How can an antibody grip a surface where acidic side chains and exposed backbone surround a hydrophobic patch? That is the problem at this site on the OmpA-like domain of outer membrane protein A from Shigella flexneri, where polar groups that lose their water need new partners.

Target sequence: VQTKHFTLKSDVLFNFNKATLKPEGQAALDQLYSQLSNLDPKDGSVVVLGYTDRIGSDAYNQGLSERRAQSVVDYLISKGIPADKISARGMGESNPVTGNTCDNVKQRAALIDCLAPDRRVEIEVKGIK

Starting antibody Fv: VH: QVQLVQSGAEVKKPGASVKVSCKAFGYTSTSNNLHWVRQAPGQGLEWVGWIAPYRPYKNYAQKFQGRVTMTRDTSISTAYMELSRLRSDDTAVYYCARGRFFSNALDIWGQGTMVTVSS VL: DIQMTQSPSSVSASVGDRVTIACRASESISKSLNWYQQRPGKAPQLLIYAASELQSGVPSRFSGSGSGTDFTLTINSLQPEDFATYYCQQTNNPPRTFGGGTKLEIK

Structure prediction before any mutation:
């Protein structure tokens, strides 16, 4: 079993608080699809994980992350990923890559910028030879 | 041996419908999209569409929308393409082909089914 | 739809020759391009996927290159079995369009 991991910035994929893919987001996913085309296993699975930063409520962030992950899944299916082998999962604000490095940032605009790495979509690809 | 075996040649009149079958051997069809491609006599290849292995996801080229229906019966590893309201310019060899898991490059092709539409 | 233009439409060559076939997309398709060989009376066979990746079982005399809009298929040292028609296909966006084909004939 081969496992590959890809990370895409949500700010590239989506407008603020939206789950509709921007043209730039579609372009980034086209490049990802090209990379997936090189892996080419006999069988496999793809899981798309949506993440937010910690700003906002847990319930809101969970919902947004799920919708964003689903938008990515729908787009990849349209490109040709087998629909039966790809799924979306919203992770909300969990697993922040920034850890506590933004804890001392007081200005809201600066905090939003600091937390940017947490706003992401991760794509886990498993292949069976 | 991995292969796709298609139903036999068909002769149809304009206005009729045709349903071509494509049976898979030597692999499970649940992992790959199945594509249909046609080739008119002496002409190049034309992509018709694809169908997902199990879920009801399909994509048809716009020129076939409303006339083509692709289905699958995974219990017998068989896919179908039905083309309705046939015209003389639908005369072609129709191929089913397996798309590779990610790339959807067409790595296994059926033998082709000649569909002749004549008045 | 993305239009795929192949050139030349036909080429005559001898066994042992090196042949290059071109394919141009009407817009960028990144590396989402496949090449197929079709011998007379037969179904097509996949040669190359993702612009340059050789399909299993295809002889190494076949190679592909390109990205974006301009792609080539190269056959080094032609063999008798290579006289066939060659098609490119883009898979970047549906419909997954083919080029018009290039017929390779024996000189």
């Amino acid at each position: 079993v081969q496992t590959k991991h890809f990370t895409l910035k949500s700010d590239v994929l989506f407008n603020f608080n939206k789950a509709t893919l921007k043209p730039e987001g579609q372009a980034a996913l086209d490049q990802l699809y090209s990379q997936l085309s090189n892996l080419d296993p006999k069988d496999g699975s793809v899981v798309v994980l949506g993440y937010t930063d910690r700003i906002g409520s847990d319930a809101y962030n969970q919902g947004l992350s799920e919708r964003r992950a689903q938008s990515v899944v729908d787009y990849l299916i349209s490109k040709g990923i087998p629909a039966d082998k790809i799924s979306a999962r919203g992770m909300g604000e969990s697993n922040p890559v920034t850890g506590n490095t933004c804890d001392n940032v007081k200005q809201r605009a600066a905090l939003i910028d600091c937390l940017a790495p947490d706003r992401r979509v991760e794509i886990e690809v498993k292949g069976i030879k | 041996q991995v292969q796709l075996v298609q139903s036999g040649a068909e002769v149809k009149k304009p206005g009729a419908s045709v349903k071509v079958s494509c049976k898979a051997f030597g692999y499970t069809s649940t992992s790959n999209n199945l594509h249909w491609v046609r080739q008119a006599p002496g002409q190049g290849l034309e992509w018709v569409g694809w169908i997902a292995p199990y879920r009801p996801y399909k994509n048809y080229a716009q020129k076939f929308q409303g006339r083509v229906t692709m289905t699958r019966d995974t219990s017998i590893s068989t896919a179908y393409m039905e083309l309705s309201r046939l015209r003389s310019d639908d005369t072609a060899v129709y191929y089913c082909a397996r798309g590779r898991f990610f790339s959807n490059a067409l790595d296994i092709w059926g033998q082709g089914t000649m569909v002749t539409v004549s008045s | 739809d993305i239009q795929m233009t192949q050139s030349p439409s036909s080429v005559s060559a001898s066994v042992g020759d090196r042949v290059t076939i071109a394919c141009r997309a009407s817009e960028s398709i990144s590396k989402s391009l496949n090449w197929y060989q079709q011998r007379p009376g037969k179904a097509p066979q996949l040669l190359i996927y993702a612009a340059s990746e050789l399909q299993s079982g295809v002889p190494s005399r076949f190679s592909g290159s390109g990205s974006g809009t301009d792609f080539t298929l190269t056959i080094n040292s032609l063999q008798p079995e290579d006289f066939a028609t060659y098609y490119c296909q883009q898979t970047n966006n549906p419909p997954r369009t083919f080029g018009g084909g290039t017929k390779l004939e024996i000189k």

Every structure and outcome here is computed, and nothing was measured. Antibody residues are marked HC (heavy chain) or LC (light chain), and unmarked residues belong to the target. Numbering is sequential along each chain. Each variant is built on and compared with the running best, initially the starting Fv.

## Variant 1

What does HC R55→G do in CDR-H2?

Result: Predicted affinity falls, and the change is dropped. Arginine lies against target A83 and D84, with a backbone hydrogen bond to D84. Glycine keeps no lasting contact, and neighbouring HC Y54 loses its backbone bond to D84. A more flexible loop may be the cause.

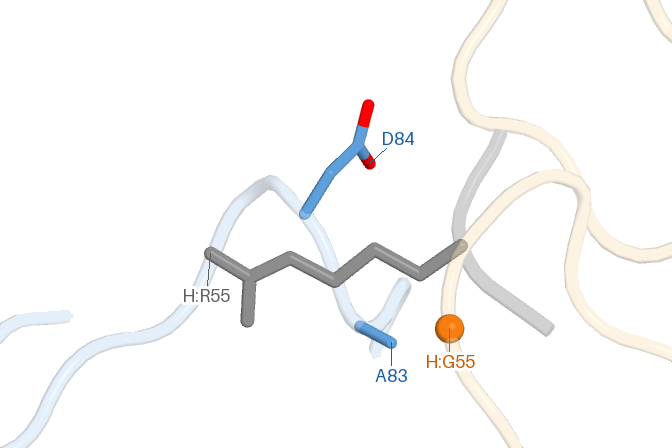
HC R55→G near target A83 and D84, with the old side chain gray, the new residue orange and the target's residues blue. These views use one predicted model apiece and draw its polar contacts as dashes; the description keeps to bonds found in a majority of the models.

## Variant 2

How does HC N104→V fare in CDR-H3?

Result: It is predicted to be strongly deleterious and is discarded. Asparagine rests on target G80 and hydrogen-bonds to its backbone, a bond valine's side chain cannot make. That loss is a plausible cause, but the new complex cannot be modelled reliably.

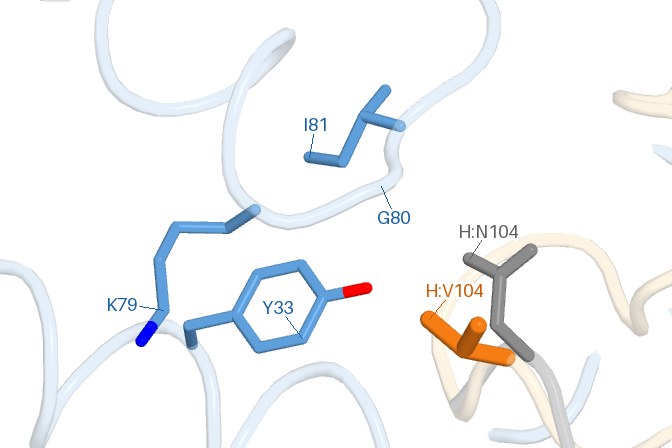
HC N104→V with target Y33, K79, G80 and I81.

## Variant 3

What follows from HC R55→Y?

Result: Predicted affinity is about the same, so arginine stays. Like glycine, tyrosine gives up the contacts with target A83 and D84, so their loss alone cannot explain variant 1. Perhaps either large side chain restrains the loop better than glycine.

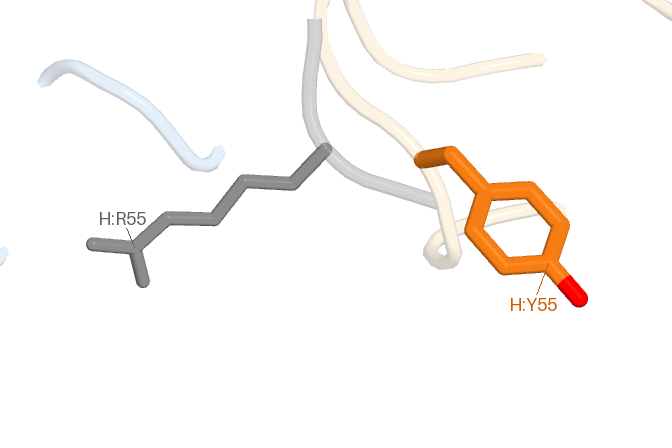
HC R55→Y, with the old binder laid onto the new pose and no target residue close enough to draw.

## Variant 4

In CDR-H1, what is the effect of HC S31→E?

Result: Predicted affinity falls sharply, and serine is retained. Its hydroxyl hydrogen-bonds to target D43. The variant yields no trustworthy pose, but a carboxylate near D43 and D84 would probably be repelled.

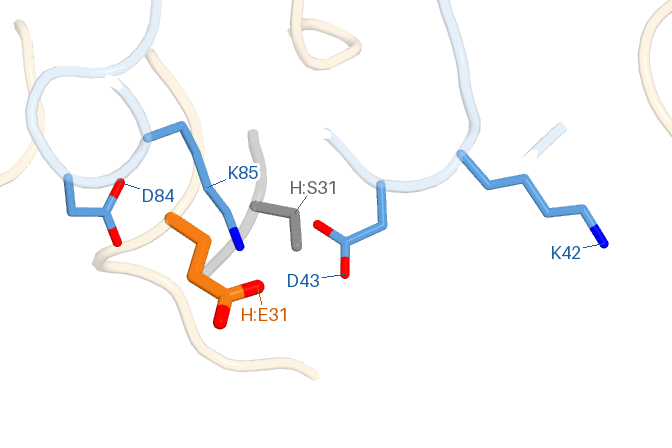
HC S31→E with target K42, D43, D84 and K85.

## Variant 5

What happens when HC P53→H in CDR-H2 accompanies LC N93→Q in CDR-L3?

Result: The predicted effect is slightly negative, and neither is kept. Proline sits against target P82 and D84, whereas histidine only grazes D84. Glutamine loses asparagine's hydrogen bond to K79. Either change could be responsible.

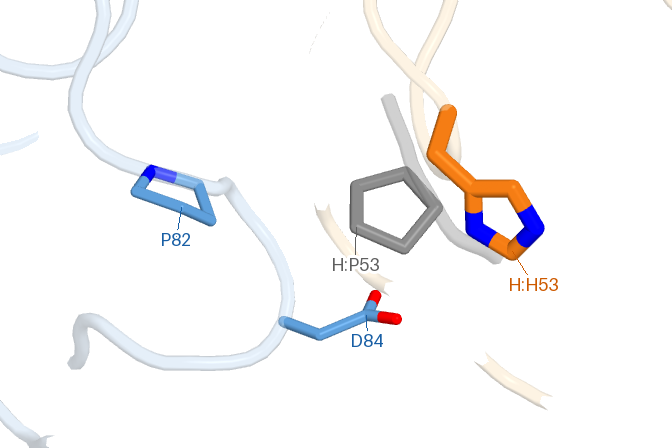
HC P53→H beside target P82 and D84.

## Variant 6

How does LC N92→Q affect the design from CDR-L3?

Result: It is predicted to be neutral and is set aside. Glutamine keeps the backbone hydrogen bond to target K79 and adds a bond to S34. Elsewhere HC R55 loses its hold on D84, so gains and losses may cancel.

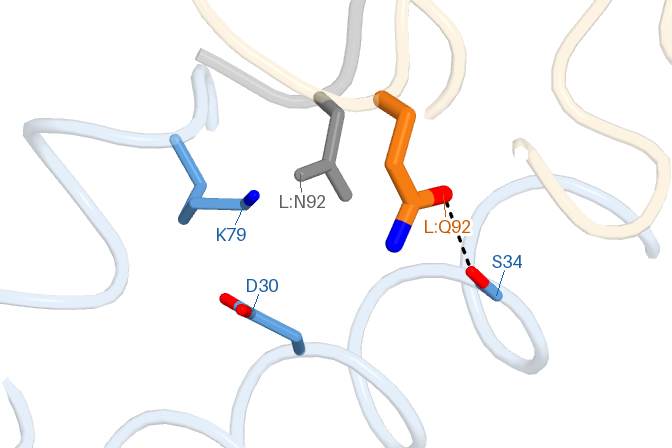
LC N92→Q with target D30, S34 and K79.

## Variant 7

What does LC S30→L do in CDR-L1?

Result: Predicted affinity rises, making this the running best. Serine hardly reaches target S34, while leucine lies across D30, Q31 and S34. Even polar helix residues offer carbon surface, and covering it probably accounts for the gain.

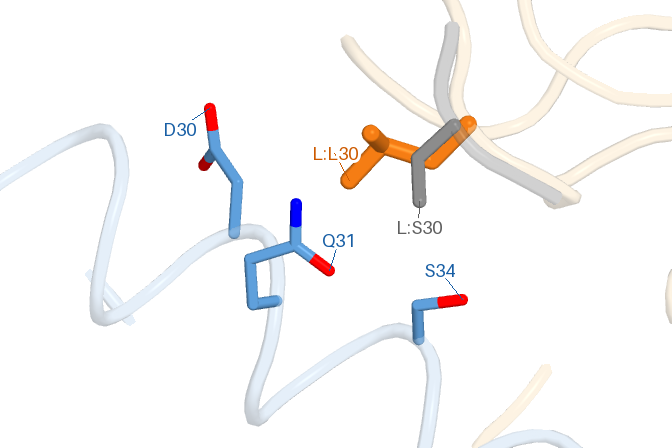
LC S30→L with target D30, Q31 and S34.

## Variant 8

How does LC R96→Y fare in CDR-L3?

Result: The predicted effect is negative, so the running best stands. Both residues hydrogen-bond to the backbone of target K79, leaving that bond no explanation. The missing positive charge may matter, as may lost contacts from HC R55 to A83 and HC N104 to G80.

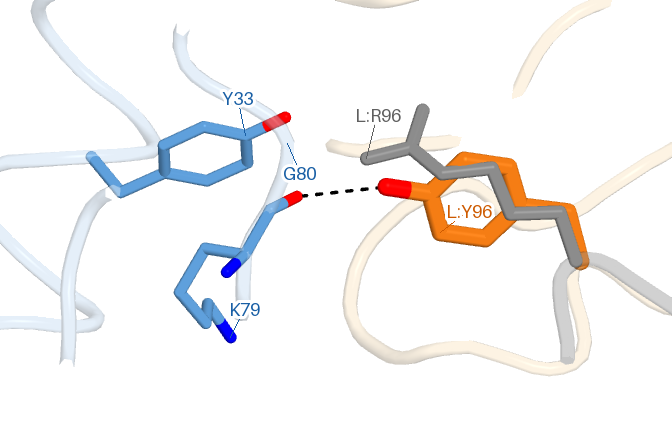
LC R96→Y with target Y33, K79 and G80.

## Variant 9

What comes of pairing LC S32→V in CDR-L1 with LC N92→F?

Result: The pair is predicted to be beneficial and joins the running best. Where serine only skims target Y33, valine fits against Y33, S34 and S37. Phenylalanine trades a side-chain hydrogen bond to K79 for contact with D30, keeping the backbone bond to K79. Fuller coverage of the helix probably helps, though neither change can be credited alone.

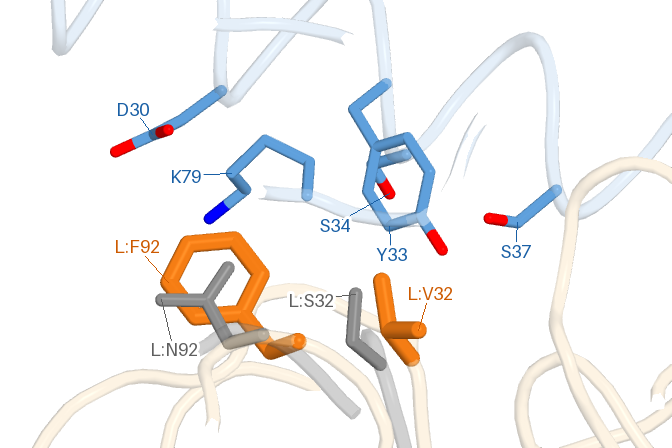
LC S32→V and LC N92→F with target D30, Y33, S34, S37 and K79.

## Variant 10

What is the effect of LC R96→K?

Result: Predicted affinity rises slightly, and lysine is carried forward. The bond to the backbone of target K79 persists, HC W50 gains contact with G80, and LC E53 loses contact with N38. Set beside tyrosine and arginine, this suggests that a slim, positive side chain suits the position.

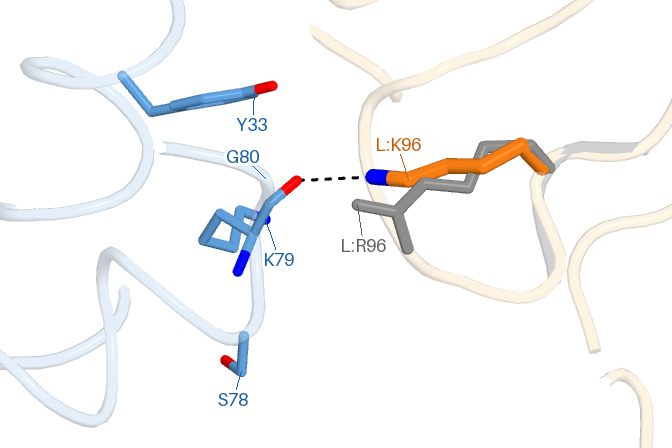
LC R96→K with target Y33, S78, K79 and G80.

## Variant 11

How do HC F101→P in CDR-H3 and LC L30→G fare together?

Result: They are predicted to be deleterious, and both are dropped. Phenylalanine spans target P41, D43, G44, P82 and K85, but proline reaches only P41. Glycine surrenders leucine's coverage of the helix, just brushing S34. Both shrink the interface, and their shares of the loss cannot be separated.

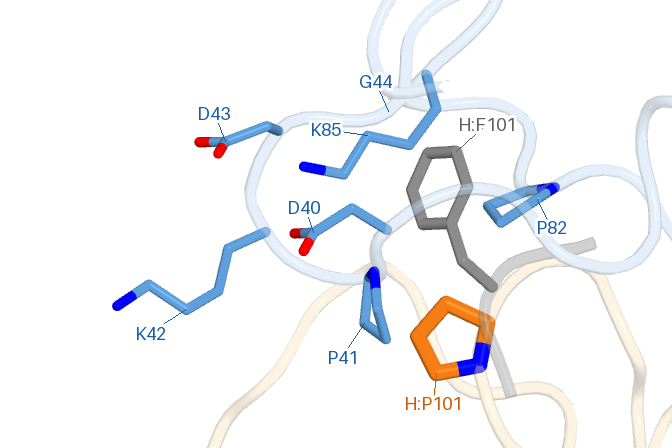
HC F101→P with target D40 to G44, P82 and K85.

## Variant 12

What follows from HC S31→W with LC P94→L in CDR-L3?

Result: Predicted affinity hardly moves, and neither is kept. Tryptophan loses serine's bond to target D43 and its contact with K85, while HC T30 comes against D43. LC position 94 stays at the fringe of S78. The serine bond thus looks dispensable, pointing to charge as the trouble in variant 4.

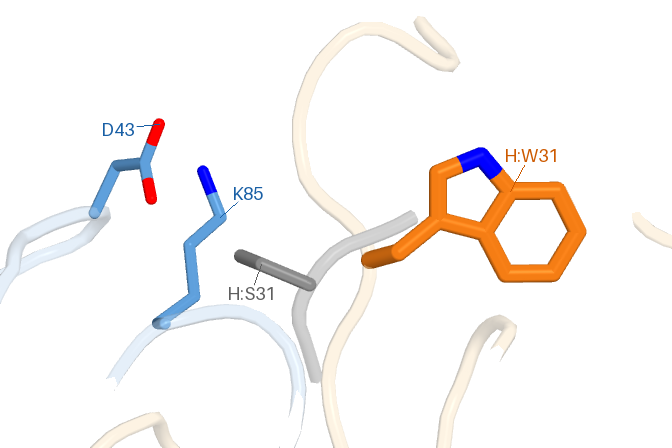
HC S31→W with target D43 and K85.

## Variant 13

What does HC F101→L do by itself?

Result: The predicted effect is slightly positive, and leucine enters the running best. It retains contact with target D43, G44 and P82 but releases P41 and K85, while LC E53 gains a hydrogen bond to N38. The ring appears unnecessary, although the contacts do not clearly explain the gain.

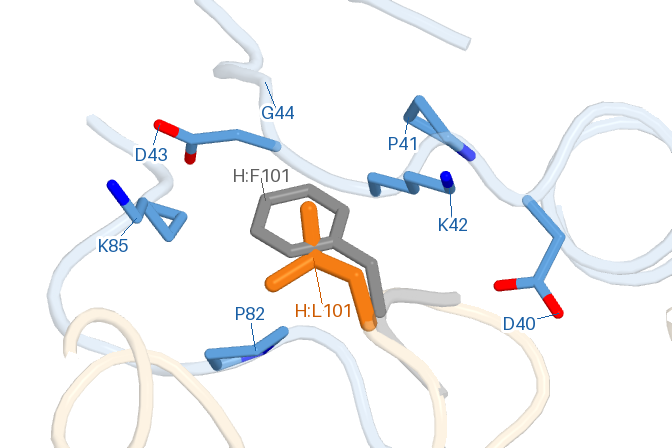
HC F101→L with target D40 to G44, P82 and K85.

## Variant 14

How does the framework change LC Y49→K fare?

Result: It is predicted to be neutral, so tyrosine stays. Both residues touch target D40, and lysine adds a salt bridge. However, HC R100 loses its close fit against D40, so the side chains may compete for the same partner.

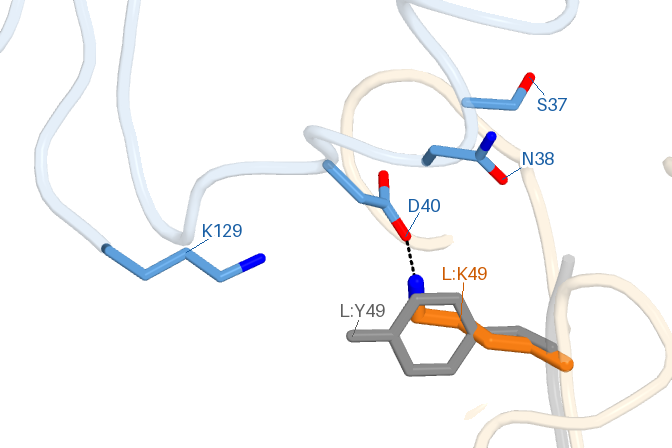
LC Y49→K with target S37, N38, D40 and K129.

## Variant 15

What happens with LC K31→N in CDR-L1 and LC E53→K in CDR-L2?

Result: Predicted affinity is essentially unchanged, and the pair is left behind. Asparagine hydrogen-bonds to target S34, which the old lysine scarcely reaches. The new lysine rests on N38 and bonds to its backbone, replacing glutamate's bond to that residue. Such bonds may only repay the cost of displacing water.

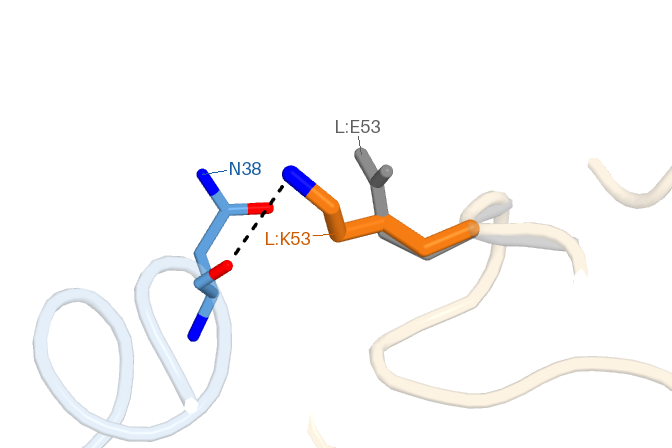
LC E53→K beside target N38.

## Variant 16

In CDR-L2, what does LC A50→K do?

Result: The predicted effect is neutral, and alanine remains. Alanine touches target N38; lysine also reaches S37 and hydrogen-bonds to N38. Meanwhile HC R100 loses its close fit against D40 and its bond to that backbone, possibly offsetting the gain.

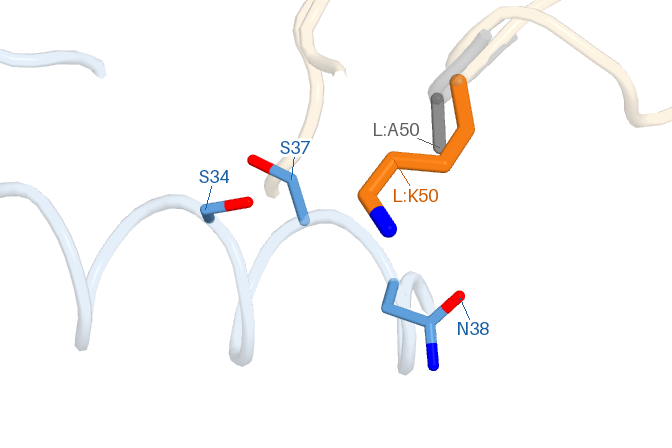
LC A50→K with target S34, S37 and N38.

## Variant 17

What comes of HC N33→W in CDR-H1 with HC W50→T in CDR-H2?

Result: Predicted affinity holds level, and neither is adopted. The new tryptophan preserves asparagine's bond to the backbone of target G80 and covers G80 and P82. Threonine loses the old tryptophan's contact with G80, so one ring may be standing in for the other.

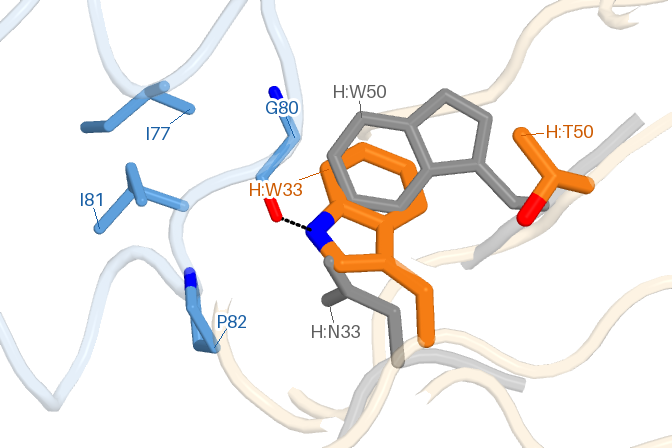
HC N33→W and HC W50→T with target I77, G80, I81 and P82.

## Variant 18

How does HC F102→L fare in CDR-H3?

Result: Predicted affinity falls slightly, so phenylalanine stays. Leucine keeps the backbone bonds to target Y33 and D40 and the contacts with L36, D40, P41 and I81. It no longer reaches V46 or V125, which suggests that it underfills this hydrophobic pocket.

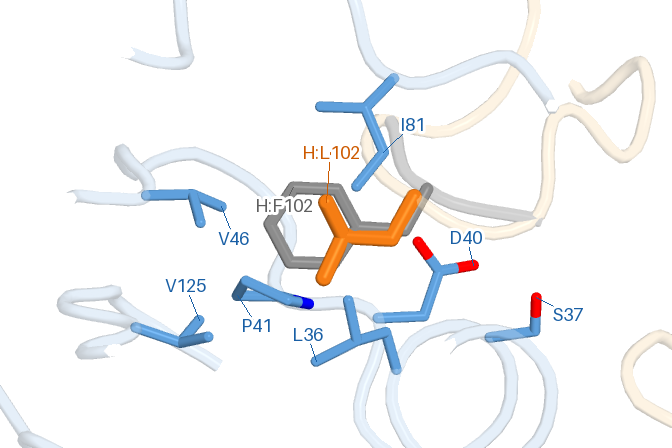
HC F102→L with target L36, P41, V46, I81 and V125.

## Variant 19

What is the effect of HC P53→W together with HC S103→N in CDR-H3?

Result: The pair is predicted to be neutral and is not kept. Tryptophan makes a backbone bond to target D84, which proline now only grazes. Asparagine stays against S37 and bonds to its backbone but forfeits serine's bonds to D40. These exchanges may balance.

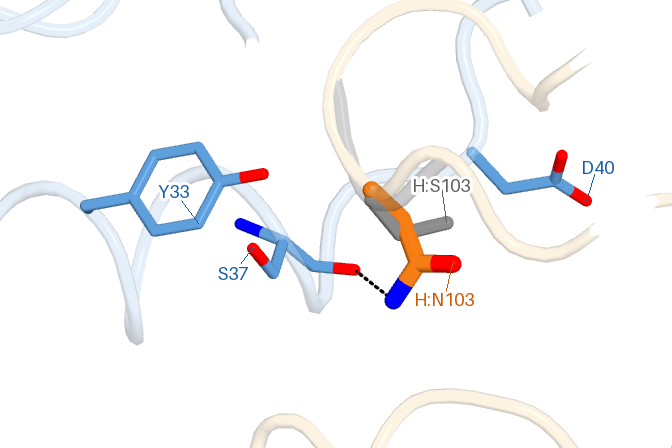
HC S103→N with target Y33, S37 and D40.

## The overall best

Variant 13 ranks highest, with predicted affinity far above the start and a confidently modelled interface. It carries LC S30→L, LC S32→V, LC N92→F, LC R96→K and HC F101→L.

Final sequence: VH: QVQLVQSGAEVKKPGASVKVSCKAFGYTSTSNNLHWVRQAPGQGLEWVGWIAPYRPYKNYAQKFQGRVTMTRDTSISTAYMELSRLRSDDTAVYYCARGRLFSNALDIWGQGTMVTVSS VL: DIQMTQSPSSVSASVGDRVTIACRASESILKVLNWYQQRPGKAPQLLIYAASELQSGVPSRFSGSGSGTDFTLTINSLQPEDFATYYCQQTFNPPKTFGGGTKLEIK

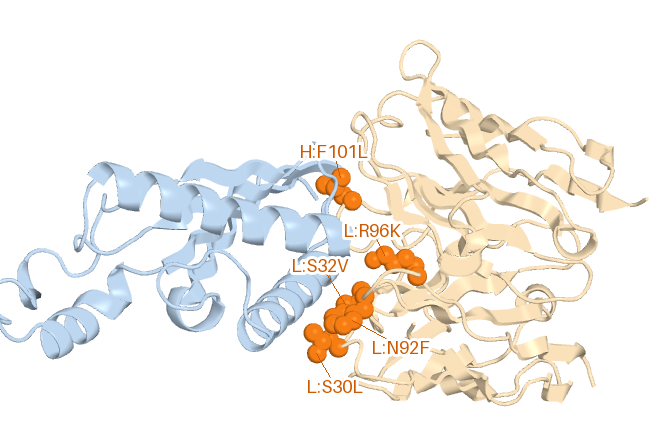
The whole final complex, with the target pale blue, the binder pale orange and side chains that differ from the start as orange spheres.

## What this target wants

The predictions favor nonpolar cover for the target helix from D30 to S37: leucine at LC 30, with valine at LC 32 and phenylalanine at LC 92 supported as a pair. In CDR-H3, they slightly prefer phenylalanine at HC 102, reaching V46 and V125, and leucine at HC 101.

Along the backbone of K79 and G80, they favor hydrogen-bond donors, notably asparagine at HC 104 and lysine at LC 96. HC R100 and HC S103 supply the modelled polar partners for D40, and HC Y54 holds D84. Extra polar contacts around S34, N38 and D40 bring no clear predicted gain.

The predictions argue against an acidic residue at HC 31, valine at HC 104, glycine at HC 55, tyrosine at LC 96, and cutting back HC 101 and LC 30 together.